# Editing a nanobody against a DUF7673 domain-containing protein

The starting design is a 112-residue nanobody facing a largely helical patch of a DUF7673 domain-containing protein. All structures and binding outcomes here come from computed models, not measurements.

Target: MPEDQLKNTLDELFQYQTERPAIRKAGIDALVRLVPVALRDTGQSGVVARFLLGLYNGPAHPFDLTELRRLDVGLFDDFIAVLRLDNTPEQEVHTYLPNGDAIWQELRGNWA

Starting nanobody: EVQLVESGGGLVQAGGSLRLSCVASGITVETAWLAWYRQPPGNERDWVATIYDDVTVYADSVKGRFTVSRDNAKNTLYLQMNSLEPEDTATYYCWDALKKIWGQGTLVTVSS

Predicted structure:
């Protein structure tokens, strides 16, 4: 019994270590695609901006889940990649990007 | 004052290659958040690729055919376009996402 629990725990740790680099890369790539969308003035910019602000400060920027229905498939997939990254947070979402503080400050100014 | 100046457009046959340049002043290309967009005749501007830090991301329609690169000494961003198709016909623009500055565009025409 204890040996089986230890083996299962070690298998989970190995799988986490194996998967995490790919999840991090996909999430950071998705952030690099999403931030420019949020900084433009297009039909989807507001949805993307509110998502990014919500990850930064959920109580101040609640996100309406029905807005996900407005996203193109590519942007929806990017949201999912970022959520996988942030679901087990290593650091705050804005800190994955150089100058992230300045980027999120601009998002707040545009959409607050 | 930030300026972006695109060049390198022209007429090319399907299957051919072109390299576009975006010469920047007032910003440092090495650290800037830069993107390529294109506007097909009579259509809206479509995202092509983004580069920020050491991350480069591409639209699905150009993956494997287009490559973004920099020459930091010349403060220039490049778009290498290979295996060109008539659907790639557009005016190509360089954009700074944080400064929200567009270049003037350079026309690429791909003939069948």

Numbering is sequential along each chain, without an antibody scheme. The binder's W33, in CDR1, covers the target's V32, V35, P36, L97 and I103. CDR2 runs from target D29, V32 and R33 to the loop residue P98. CDR3 meets target P36, L39, R40 and E106, while the framework leans on target R33 and R40.

## 1. What does Y52F do in CDR2?

Prediction: The modelled interaction gets much weaker. Binder Y52 rests on target P98 and hydrogen-bonds to its backbone. Phenylalanine keeps the ring but yields no reliable binding arrangement, suggesting that the hydroxyl matters.

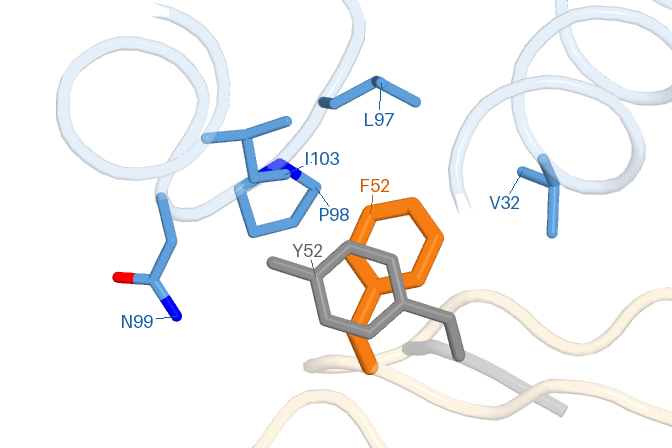
Y52F near target P98 and N99, with the old side chain gray, the new one orange and target residues blue. Only one of the repeated predictions is pictured each time, with dashes for its possible hydrogen bonds; some don't hold up in repeat predictions, and the text doesn't count them.

## 2. How does the flexible Y52M fare?

Prediction: Affinity is expected to fall sharply. Methionine offers target P98 neither ring nor hydroxyl, and the binder's placement becomes uncertain.

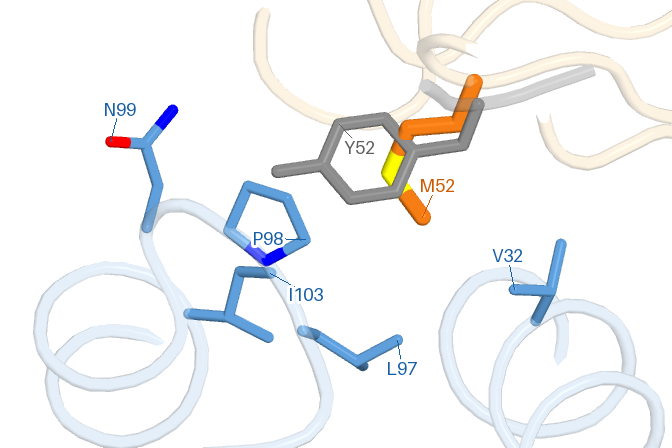
Y52M overlaid on the earlier pose, near target L97, P98 and N99.

## 3. What if Y52F comes with D53E?

Prediction: Modelled binding is far weaker. Both original residues touch target P98, and the candidate finds no dependable fit. Y52F does this alone, so the longer acid's effect is unknown.

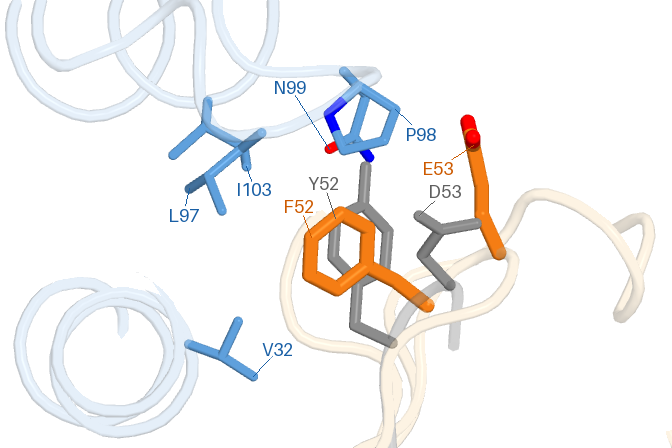
Y52F and D53E beside target P98 and N99.

## 4. What does D53F do on its own?

Prediction: The modelled interaction gets much stronger, making this the running best. Both side chains touch target P98, but an aromatic face probably suits proline's nonpolar ring better than a charged carboxylate does. Elsewhere, binder Y37 stops packing against target R40, though it hydrogen-bonds to it.

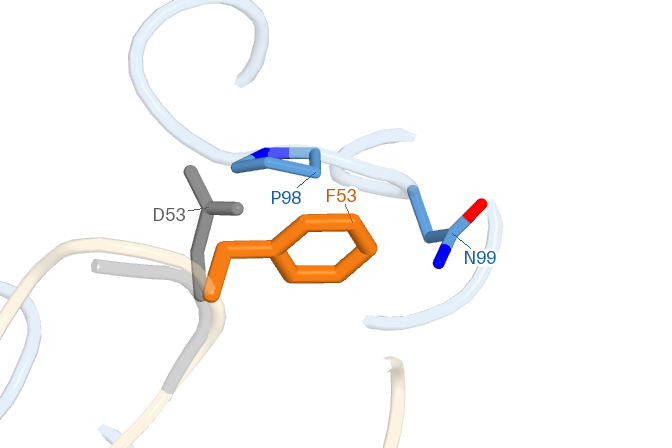
D53F beside target P98 and N99.

## 5. How do W33I in CDR1 and A97M in CDR3 combine?

Prediction: Expected affinity is about the same, and neither edit is kept. Isoleucine retains target P36 and I103 but gives up V32, V35 and L97. Methionine extends alanine's contact with target P36 to L39 and R40. The binder shifts, bringing its Y52 against target V32 and V35, so gains may offset losses.

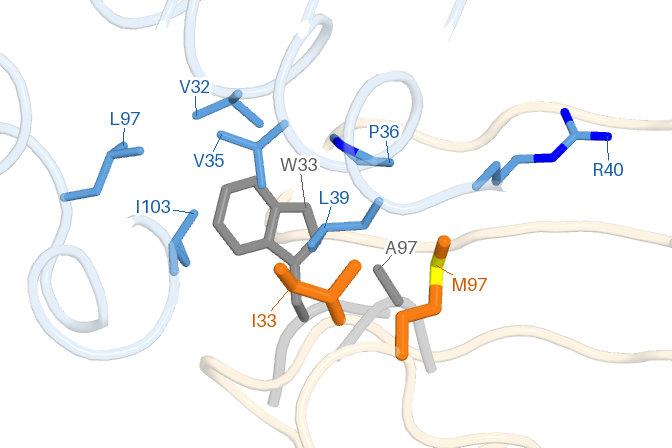
W33I and A97M among target V32, V35, P36, L39, R40 and I103.

## 6. What follows from T50Y with Y52E in CDR2?

Prediction: The pair is expected to reduce affinity greatly. In the running best, binder T50 touches target V32, while Y52 meets P98 and I103 and hydrogen-bonds to P98 and N99. No credible arrangement remains. Crowding at binder position 50 or charge replacing the ring at 52 could be responsible.

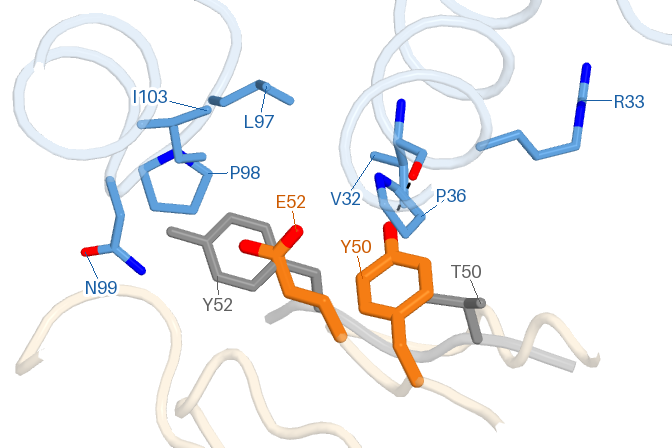
T50Y and Y52E near target V32, P98, N99 and I103.

## 7. What about V57G in CDR2 with K100R in CDR3?

Prediction: Modelled binding weakens drastically, and the binder's position is unresolved. Glycine removes the side chain lying against target D29 and R33. Arginine keeps the charge of binder K100, which touches target L39 and forms a salt bridge with E106, but changes its shape. Neither edit can be singled out.

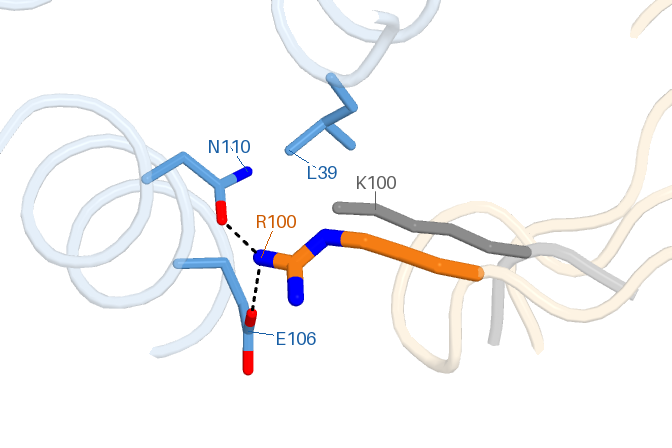
K100R near target L39, E106 and N110.

## 8. What happens with the nonpolar K100I?

Prediction: A large drop in affinity is expected. Isoleucine touches target R40 instead of L39 and cannot form the salt bridge to E106, a likely cause of the drop. Binder Y52 also loses its hydrogen bond to target N99.

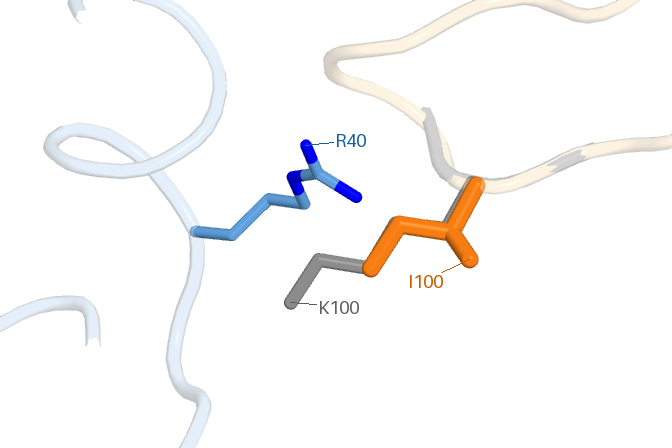
K100I near target R40, with the old binder overlaid on the new pose.

## 9. How does Y52M behave now that F53 is present?

Prediction: The modelled interaction is again much weaker, with no trustworthy placement. The neighbouring phenylalanine apparently cannot make up for tyrosine's contacts with target P98, N99 and I103.

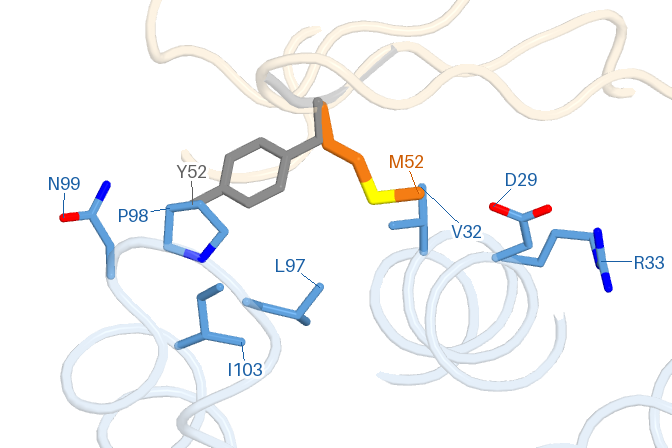
Y52M overlaid on the earlier pose, near target V32, P98, N99 and I103.

## 10. What do W33F, F53D and V55I do together?

Prediction: They are expected to enhance affinity, and all three enter the running best. The smaller ring at binder position 33 loses target L97 but keeps V32, V35, P36 and I103. The restored aspartate still touches target P98. In CDR2, I55 keeps target V32 and trades the charged D29 for I28, plausibly a better nonpolar match. Binder L98 gains target L39 and I103, while Y52 loses its bond to N99. No single edit can take the credit.

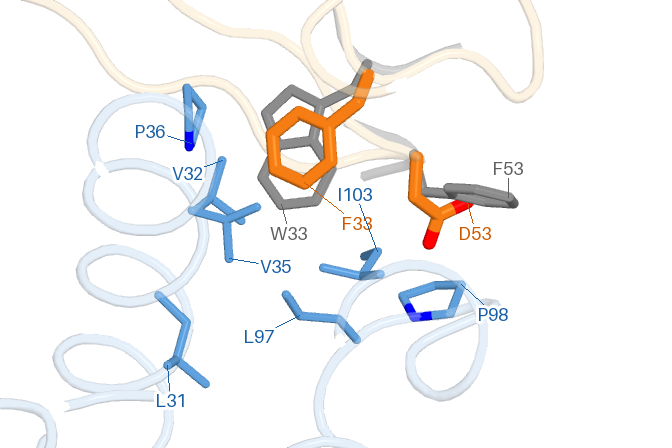
W33F and F53D among target V32, V35, P36, P98 and I103.

## 11. What is the effect of T50Q?

Prediction: Modelled binding becomes far weaker, with no convincing fit. Threonine sits against target V32, where the longer, polar glutamine may lack room.

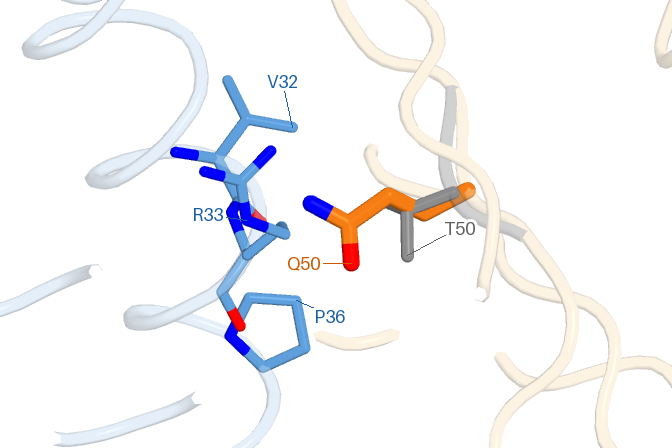
T50Q overlaid on the earlier pose, near target V32, R33 and P36.

## 12. How does the similarly shaped V57T fare?

Prediction: The modelled interaction gets weaker. Threonine swaps a methyl for a hydroxyl and touches target D29 and R33 just as valine does, so the contacts do not explain the loss.

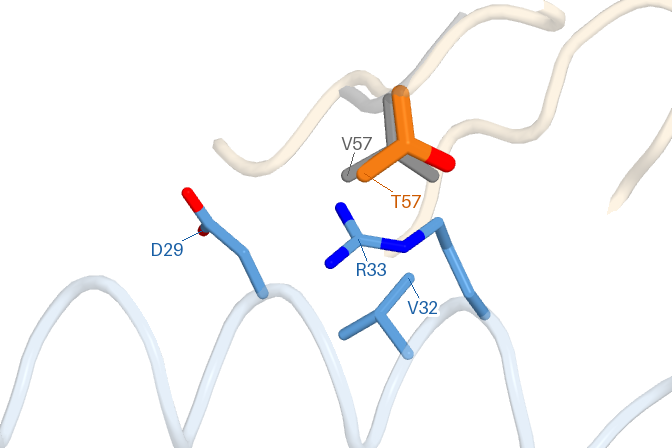
V57T beside target D29, V32 and R33.

## 13. What if V57T is paired with L98F in CDR3?

Prediction: Expected affinity falls steeply. Threonine now also touches target V32. Phenylalanine keeps leucine's contacts with target L39 and I103 but loses E106. Since V57T alone costs less, the rigid ring probably adds to the loss.

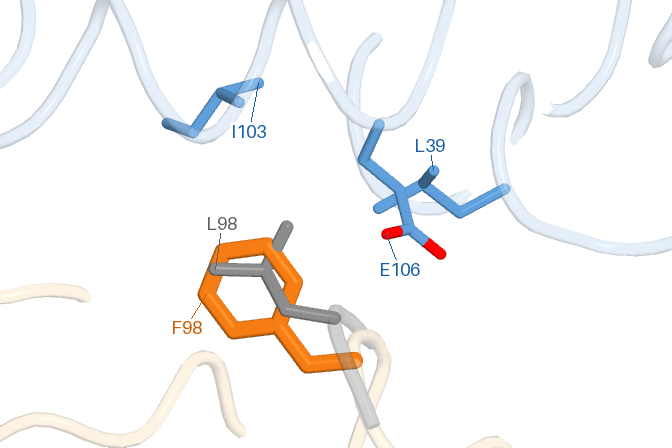
L98F beside target L39, I103 and E106.

## 14. What does the branched Y52I do?

Prediction: It is expected to reduce affinity. Isoleucine meets target V32, P98 and N99, but loses I103 and the hydrogen bond to P98. The backbone of binder T31 gains a hydrogen bond to target N99, perhaps compensating in part, while CDR3 loses some contact.

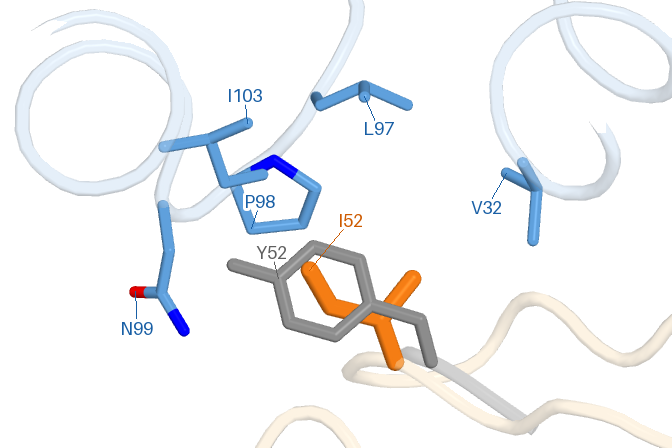
Y52I among target V32, P98, N99 and I103.

## 15. How do A97S and L98S affect CDR3?

Prediction: The modelled interaction weakens greatly, leaving the binder's placement in doubt. Binder A97 touches target P36, and L98 meets L39, I103 and E106. Small polar serines probably cover this mostly nonpolar surface poorly, though their separate effects are unknown.

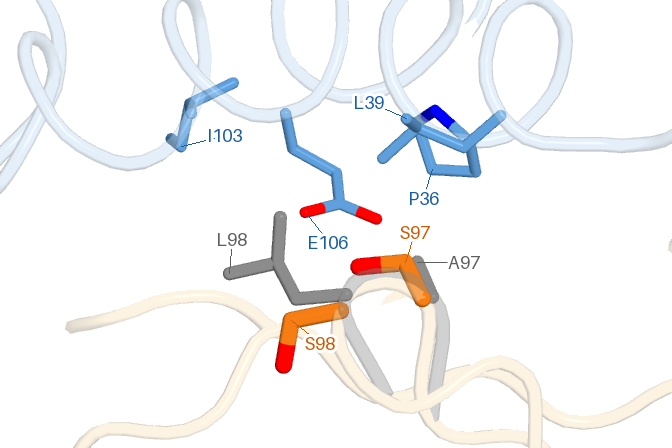
A97S and L98S overlaid on the earlier pose, near target P36, L39, I103 and E106.

## 16. What comes of D53F with L98M?

Prediction: Modelled binding gets stronger, and this becomes the running best. Phenylalanine again replaces aspartate against target P98, while methionine keeps target I103 and E106 but lets go of L39. Candidate 4 suggests that the ring contributes, but neither edit is isolated in this background.

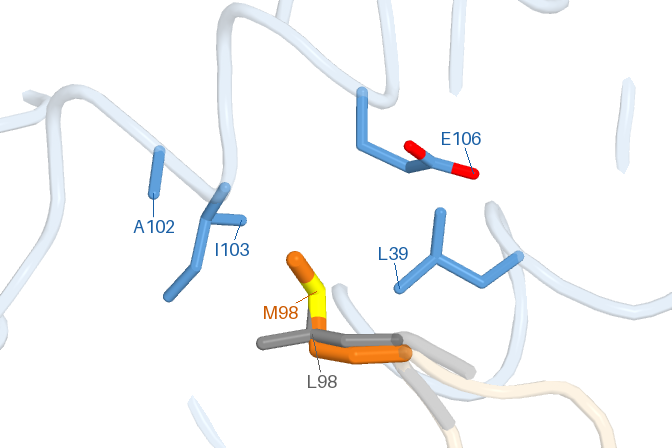
L98M beside target L39, A102, I103 and E106.

## 17. What does I55M change in CDR2?

Prediction: Expected affinity is essentially unchanged, so I55 stays. Methionine keeps target V32 and exchanges I28 for L97 and P98, apparently an even trade of nonpolar contacts.

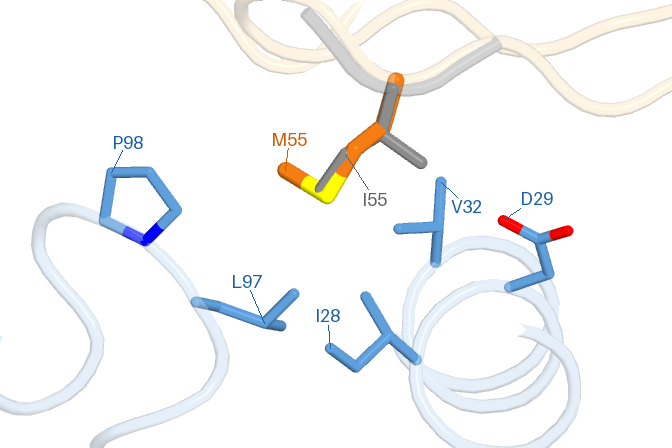
I55M among target I28, V32, L97 and P98.

## The final design

Candidate 16 is the overall best. It differs from the start by W33F, D53F, V55I and L98M, and is predicted to bind much more strongly, with a confidently modelled interface.

Final nanobody: EVQLVESGGGLVQAGGSLRLSCVASGITVETAFLAWYRQPPGNERDWVATIYFDITVYADSVKGRFTVSRDNAKNTLYLQMNSLEPEDTATYYCWDAMKKIWGQGTLVTVSS

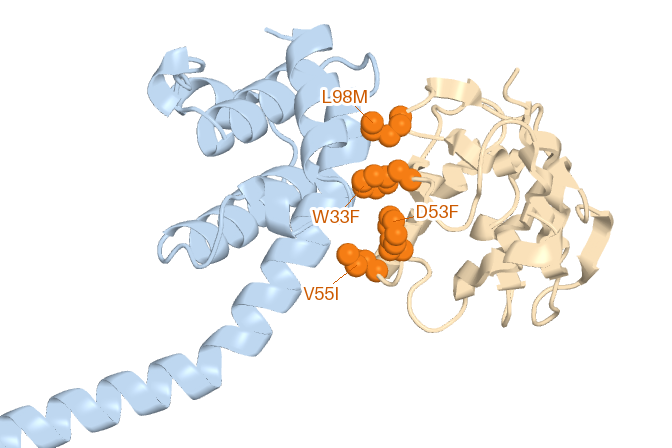
The final complex, with the target pale blue, the binder pale orange and side chains changed from the start as orange spheres.

## What this target wants

At the target's P98 loop, the predictions favor binder Y52 for its backbone hydrogen bond, with phenylalanine beside it at 53. Near target E106, they favor K100, which forms a salt bridge there and, in the final model, a hydrogen bond to N110.

Across the helices, they favor nonpolar side chains on the binder: an aromatic at 33 over target V32, V35, P36 and I103, isoleucine or methionine at 55, valine at 57, and methionine or leucine at 98. Compact T50 suits target V32. Binder Y37, W47, W95 and W102 meet the target's arginines but remain untested.

The predictions argue against replacing binder Y52, lengthening T50, putting threonine at 57 or removing the charge at 100. Phenylalanine at 98 and serines at 97 and 98 also look unfavorable, although they appear only in combined edits.